Researcher: The target is a Rieske 2Fe-2S domain-containing protein from the Terrabacteria group.

Target sequence: MSTDAAAPATTGHVVCPVSELPPGTRRVVSVGDTQIGVFNVAGEFYALRNRCPHKGGALCEGPITGTTLPTSNRTYTYGRSGEIVRCAWHGWEFEIATGVAIVDPRIRTKSYPVTVDDDQVVVHL

Starting minibinder: MILRFPEFVIVIDPDGGMDVYTGSAETAERVKRLIQRLLKKAKLIRVEQFDEDLYKVEFDISAYFNQ

In silico complex, binder last:
């Protein structure tokens, strides 16, 4: 299923060795003028811009949590532990894997591809 | 408070911040103009593009809260 479309050019920026970013942790790095939070979620790596779209808080420095999930019978449950980062300013919750706000999917922060190259975590922007 | 429309969403904070989020520059501009016409006390703070398909129009409407 390869496509003929040219991919946008990106540049890899080494974040740290894989051993220095264990599951459930994050590291915030600066790449030029952009701050990026890089997360290990159960062995998968994700990167988000460290800027909450609500009011500009340092999103990726907030707690890594789960979220409440509605049920069909007017109750709720807690789930998705370790998959959510919450902005410390106003408590907005975002999916780490996508950057999408829980409150509404049209609200998000930018996400970036992450690879592991020679045991190094590499973010591409 | 969240007001959901087909092409945009409005988030109104308790302190009077009002943010419009949309995926289109055209929609952002049209809603900006509409709000300015309908809410004379609203103050436009900024229009920001977060990604190629994500725009925010930010207003301060606190003048309507503390009469």
């Amino acid at each position: 299923m390869s496509t003929d479309a040219a991919a946008p050019a990106t540049t890899g920026h080494v974040v740290c060795p894989v051993s220095e970013l264990p599951p459930g942790t994050r590291r915030v790095v600066s790449v030029g003028d952009t701050q990026i939070g890089v997360f290990n979620v159960a062995g998968e790596f994700y990167a988000l811009r460290n800027r909450c779209p609500h009011k500009g808080g340092a999103l990726c420095e907030g707690p890594i949590t789960g979220t409440t999930l509605p049920t069909s019978n007017r109750t709720y449950t807690y789930g998705r532990s370790g998959e959510i980062v919450r902005c410390a300013w106003h408590g907005w919750e975002f999916e780490i894997a996508t950057g999408v706000a829980i409150v509404d999917p049209r609200i998000r922060t930018k996400s970036y591809p992450v690879t592991v190259d020679d045991d190094q975590v590499v973010v591409h922007l | 408070m969240i007001l959901r429309f087909p092409e945009f969403v409005i988030v109104i904070d308790p302190d009077g911040g009002m943010d419009v989020y949309t995926g289109s520059a055209e929609t952002a501009e049209r809603v900006k103009r509409l709000i300015q016409r309908l809410l004379k006390k609203a103050k436009l703070i900024r229009v920001e593009q977060f990604d190629e398909d994500l725009y925010k129009v930010e207003f301060d409407i606190s003048a309507y809260f503390n009469q």

Modeller: Every structure and binding outcome here is computed, not measured.

Researcher: The first round changes binder D to E at position 53 and L to A at 54. What is the predicted consequence?

Modeller: Enhanced binding, making this the current lead. Position 53 loses its salt bridge to target R108, while the smaller alanine still packs there. Binder R4 no longer sits near target R106, which may ease repulsion between positive charges.

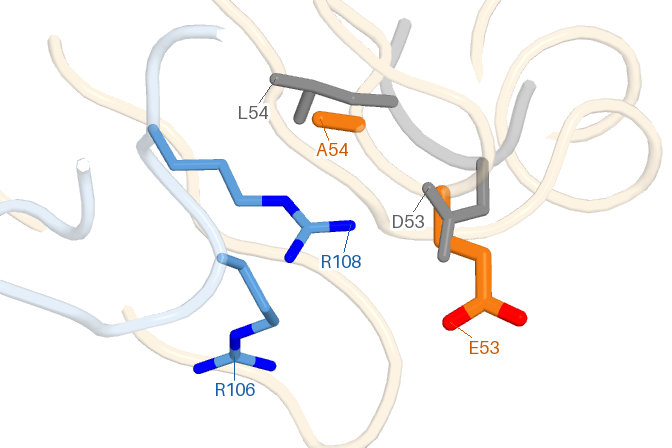
D to E at 53 and L to A at 54 near target R106 and R108, with old side chains gray, new ones orange and target residues blue. These views use one predicted model apiece and draw its polar contacts as dashes; the description keeps to bonds found in a majority of the models.

Researcher: Will P to E at position 6 and F to W at 50 strengthen predicted binding?

Modeller: No, they weaken it. Position 6 keeps its backbone hydrogen bond to target R106, but tryptophan retains only the target P53 contact, losing R51. Binder D51 also stops packing against target K110.

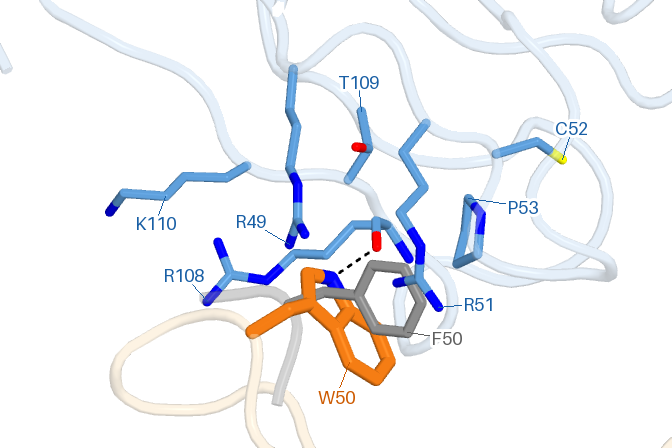
F to W at 50, near target R51 and P53.

Researcher: Is V to Y at position 9, with K to Y at 56, predicted to be worse than the current lead?

Modeller: Yes, far worse, with no reliable pose. In the lead, V9 nestles against target D104, R106 and I107, and K56 hydrogen-bonds to the target backbone at P53 and H54. Bulky rings may fit poorly at either site.

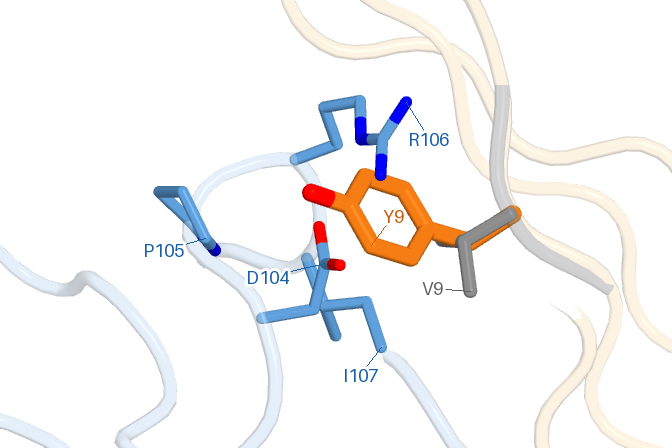
V to Y at 9, overlaid on the earlier pose, near target D104, R106 and I107.

Researcher: Evaluate E to R at position 7, E to D at 53 and K to R at 56.

Modeller: A much worse predicted binder, with uncertain placement. The replaced loop glutamates only graze target R106 and R108. Arginine preserves K56's charge, but its broad tip may not reproduce the lysine's hydrogen bonds.

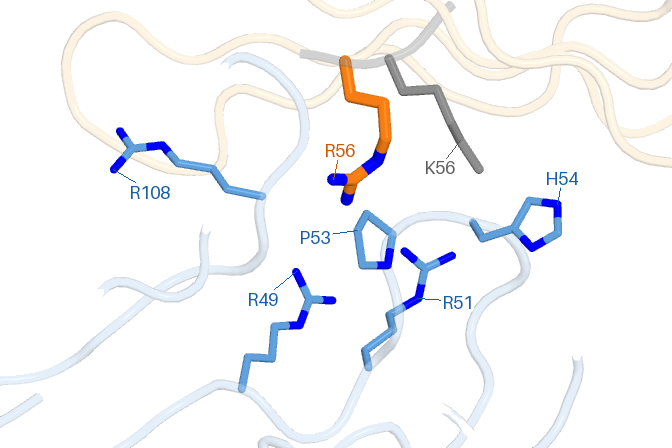
K to R at 56, near target P53 and H54.

Researcher: Which label fits E to K at position 7 with F to L at 8?

Modeller: Neutral in the prediction, so the lead stays. Position 7 skims target R106 with either charge. Position 8 bonds to R106 through its backbone, which leucine supplies equally well.

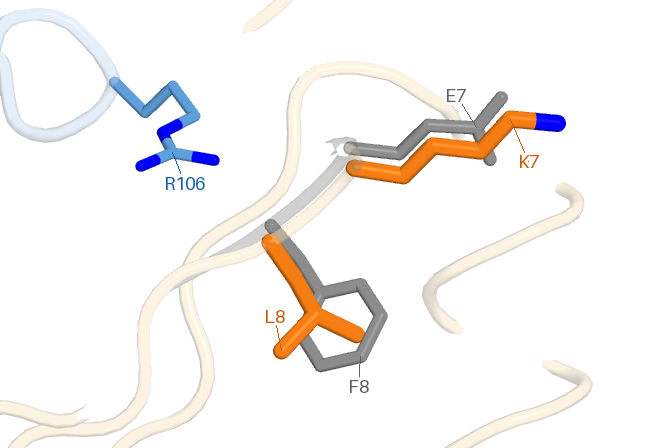
E to K at 7 and F to L at 8, beside target R106.

Researcher: What's the verdict on Y to M at position 21 and A to E at 54?

Modeller: Very unfavourable for predicted binding, and no dependable pose emerges. The lead's Y21 packs against target P53 and I107 and hydrogen-bonds to P53's backbone; methionine has neither ring nor hydroxyl. Glutamate might complement target R108, where A54 rests, but no benefit shows.

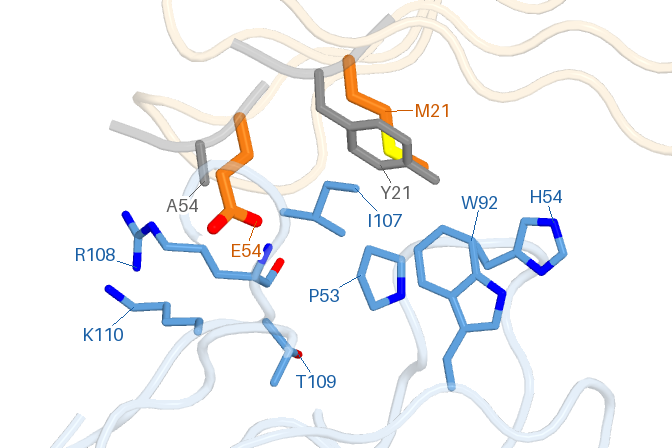
Y to M at 21 and A to E at 54, near target P53, I107 and R108.

Researcher: What follows from R to P at position 4 and V to L at 11?

Modeller: Sharply reduced predicted binding, without a settled pose. Proline cannot supply R4's salt bridge to target D104 or hydrogen bond to target V103, and it tends to disrupt strands. That could hide any effect of leucine where V11 meets target W92.

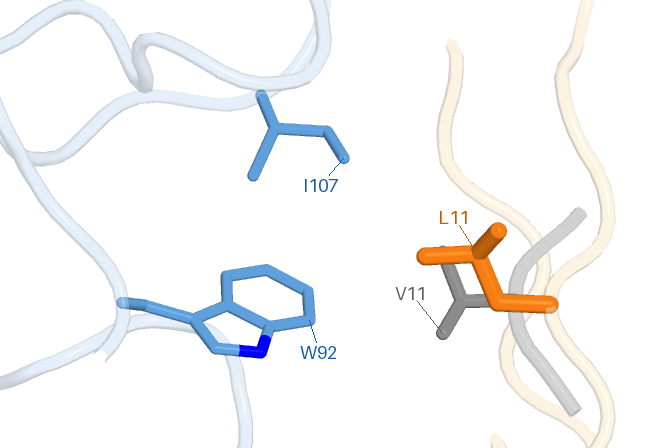
V to L at 11, near target W92 and I107.

Researcher: Will I to Q at position 2, P to V at 6 and D to T at 51 tighten modelled binding?

Modeller: No, it weakens greatly and the pose is unresolved. Threonine lacks the charge behind D51's salt bridges to target R108 and K110. Glutamine makes a hydrophobic contact with target V103 polar, and valine may loosen the loop bonded to target R106.

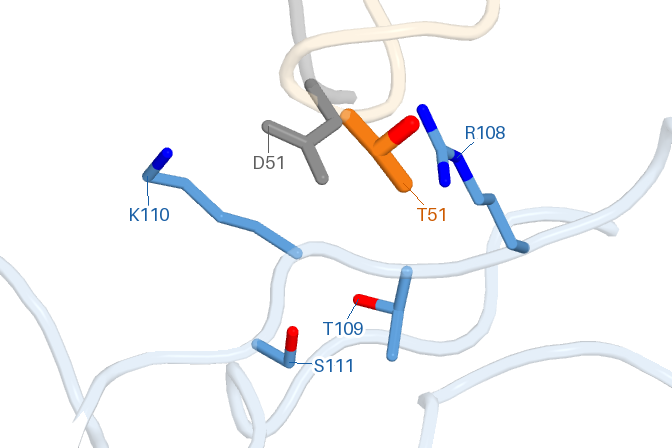
D to T at 51, overlaid on the earlier pose, near target R108 and K110.

Researcher: Is V to I at position 11, G to S at 17 and F to L at 50 worse?

Modeller: No, it is predicted to be better and becomes the current lead. Isoleucine keeps target W92 and also reaches I107. Serine hydrogen-bonds to target K55, which glycine hardly touched, and binder D15 gains a salt bridge to that lysine. Leucine keeps target P53 but loses R51. The replacements share the credit.

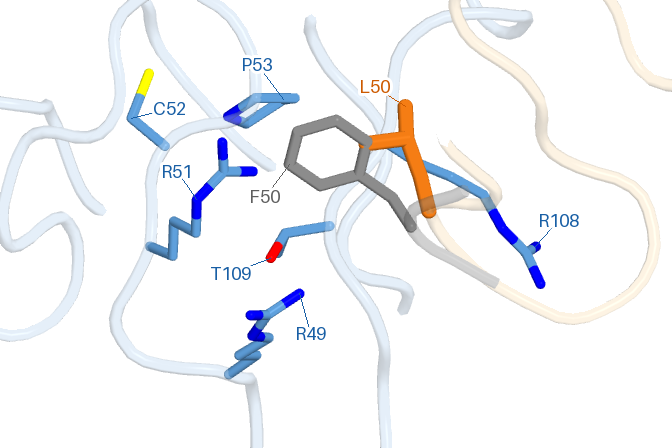
F to L at 50, near target R51 and P53.

Researcher: Evaluate E to D at position 7, A to K at 54 and K to T at 56.

Modeller: A far worse predicted binder, with no trustworthy pose. Position 7 is peripheral, but lysine at 54 brings positive charge toward target R108, and threonine is probably too short for K56's hydrogen bonds.

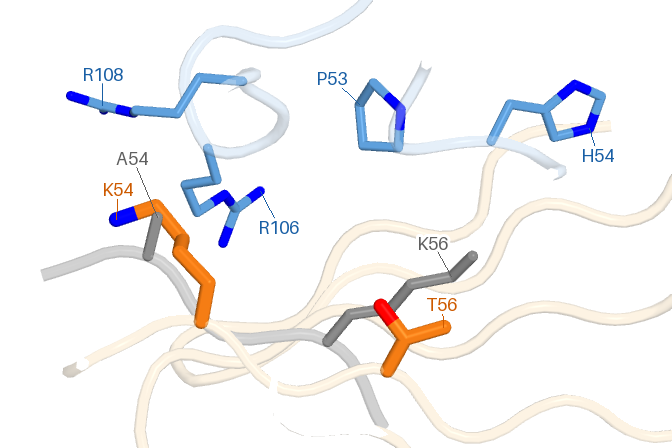
A to K at 54 and K to T at 56, near target P53, H54 and R108.

Researcher: How would you label F to D at position 5, D to E at 15 and L to W at 50?

Modeller: Strongly detrimental in the prediction. Position 5 keeps its backbone bond to target R106, and tryptophan spreads from target P53 onto R49, R51 and C52. Target K55 swaps salt bridges with binder positions 13 and 15 for ones with 19 and 58, and sits near binder K56's like charge. Broader packing seemingly fails to offset this rearrangement.

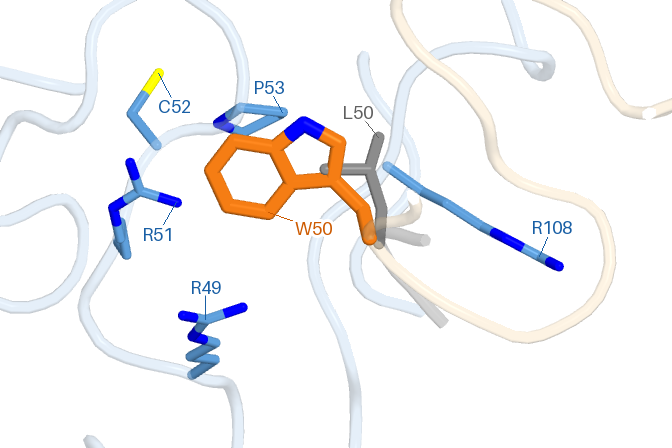
L to W at 50, near target R49, R51, C52 and P53.

Researcher: Your verdict on D to L at position 19 and E to D at 53?

Modeller: Favourable: predicted binding improves, giving a new current lead. Position 19 brushes target H54 either way, and the restored D53 just reaches target R108. Binder Y21 gains packing on target P53, which may help, though these small changes explain little.

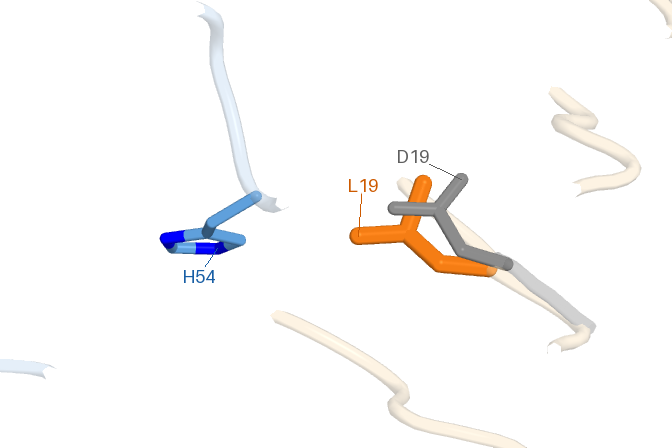
D to L at 19, beside target H54.

Researcher: What do K to H at position 56 and E to Q at 58 do?

Modeller: They greatly reduce predicted binding. Histidine packs against target P53 without lysine's backbone hydrogen bonds, and glutamine loses a faint contact with target K55. Binder L50 shifts from target P53 to T109, suggesting the sheet has slipped.

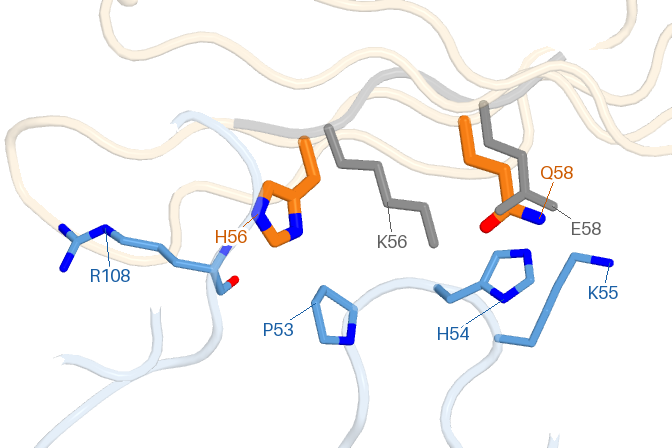
K to H at 56 and E to Q at 58, near target P53, H54 and K55.

Researcher: Will R to V at position 4 and D to Y at 13 engage the target more strongly?

Modeller: No, far less strongly in the prediction, with doubtful placement. Valine cannot form a salt bridge to target D104, and tyrosine may be too large where D13 packs and hydrogen-bonds with target H54.

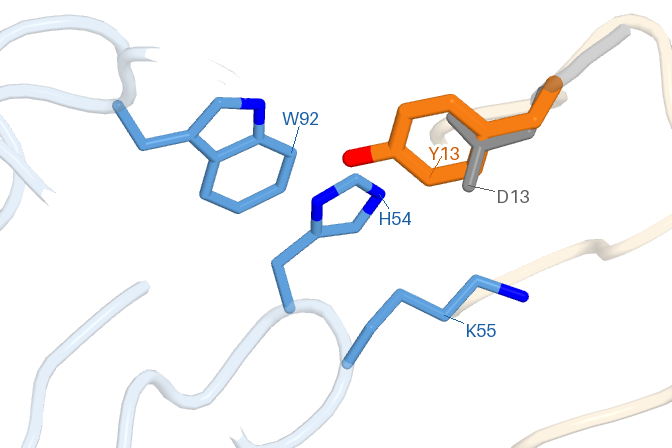
D to Y at 13, overlaid on the earlier pose, near target H54 and K55.

Researcher: Is F to Y at position 8, with V to Q at 9, worse than the current lead?

Modeller: Yes, predicted to be far worse, with no convincing pose. Position 8 binds through its backbone, so I suspect glutamine more: it is longer and polar where valine fits against target D104, R106 and I107.

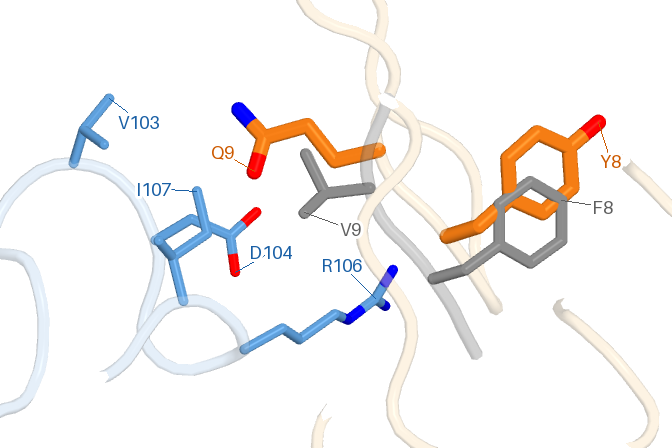
F to Y at 8 and V to Q at 9, near target D104, R106 and I107.

Researcher: Evaluate F to L at position 8 with D to V at 53.

Modeller: A much worse predicted binder. Both positions keep their contacts, with target R106 and R108 respectively, but binder D51 loses its salt bridge to target K110, and binder R46 nears the like-charged target R51. Leucine was tolerated earlier, implicating valine, although that involved a different lead.

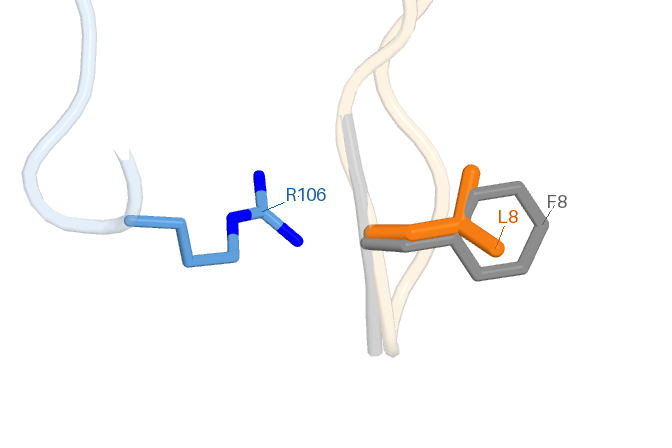
F to L at 8, beside target R106.

Researcher: Which label suits I to V at position 2 and D to V at 13?

Modeller: Highly detrimental to predicted binding, leaving the pose uncertain. I2 hardly meets target V103 in this lead, so the likelier cause is that valine's side chain cannot hydrogen-bond to target H54 as D13 does.

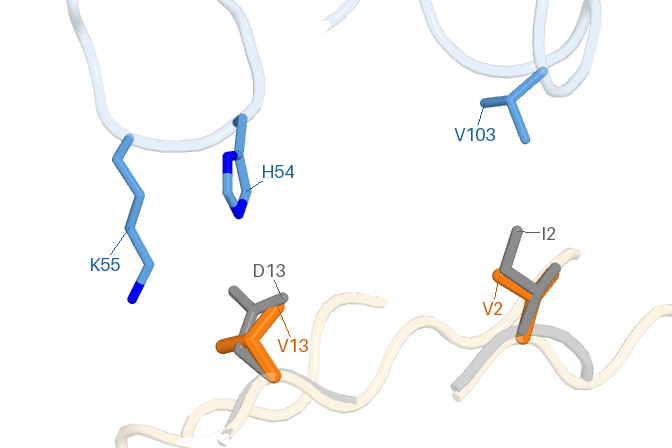
I to V at 2 and D to V at 13, overlaid on the earlier pose, near target V103 and H54.

Researcher: And L to M at position 19, E to H at 48 and K to W at 56?

Modeller: Very unfavourable, with much weaker predicted binding. Position 19 stays marginal, while histidine loses the salt bridge to target R51. Tryptophan trades lysine's hydrogen bonds for packing on target P53, and binder Y21 and L50 both lose their packing on that proline.

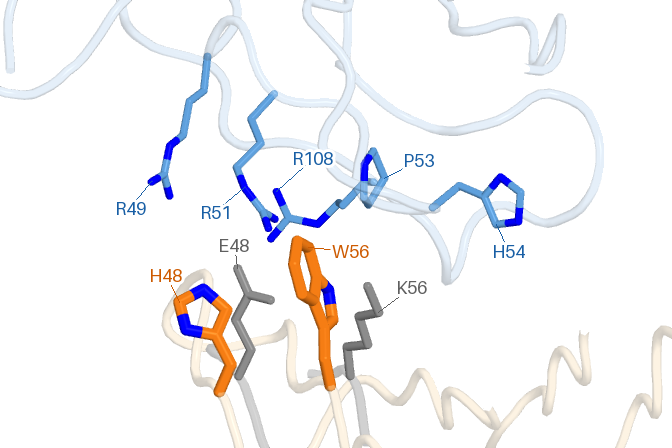
E to H at 48 and K to W at 56, near target R51, P53 and H54.

Researcher: Which design is best overall?

Modeller: The current lead, predicted to bind far better than the start, with a confidently modelled interface. It carries I11, S17, L19, L50 and A54, with position 53 back to aspartate.

Final sequence: MILRFPEFVIIIDPDGSMLVYTGSAETAERVKRLIQRLLKKAKLIRVEQLDEDAYKVEFDISAYFNQ

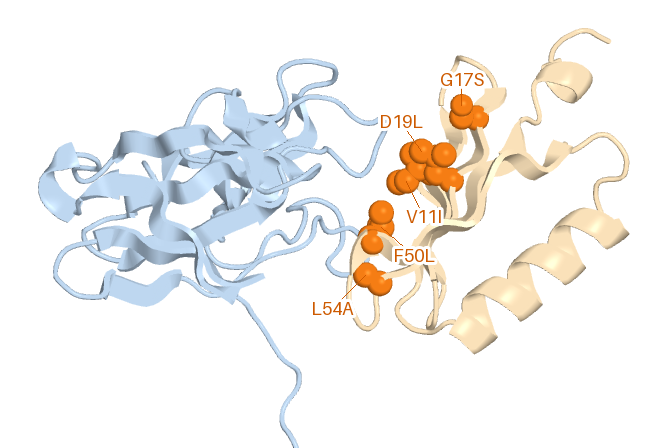
The final complex, with the target pale blue, the binder pale orange and side chains that differ from the start as orange spheres.

Researcher: What does this target want from a binder?

Modeller: The predictions favor a compact hydrophobic centre: binder V9, I11, Y21 and L50 over the patch formed by target P53, W92 and I107, with a small A54 against target R108. Binder positions 5, 6 and 8 hold target R106 through backbone hydrogen bonds.

Around these, they favor matched polar partners: binder R4 for target D104, D13 for H54, D15 and S17 for K55, E48 for R51, and D51 for K110. They also favor lysine at binder position 56, bonded to the target backbone, since every variant replacing it fares far worse.

They disfavor larger residues at binder position 9, tryptophan at 50, charge at 54 and removal of those polar partners. Because replacements always come in groups, each single-position preference remains an inference.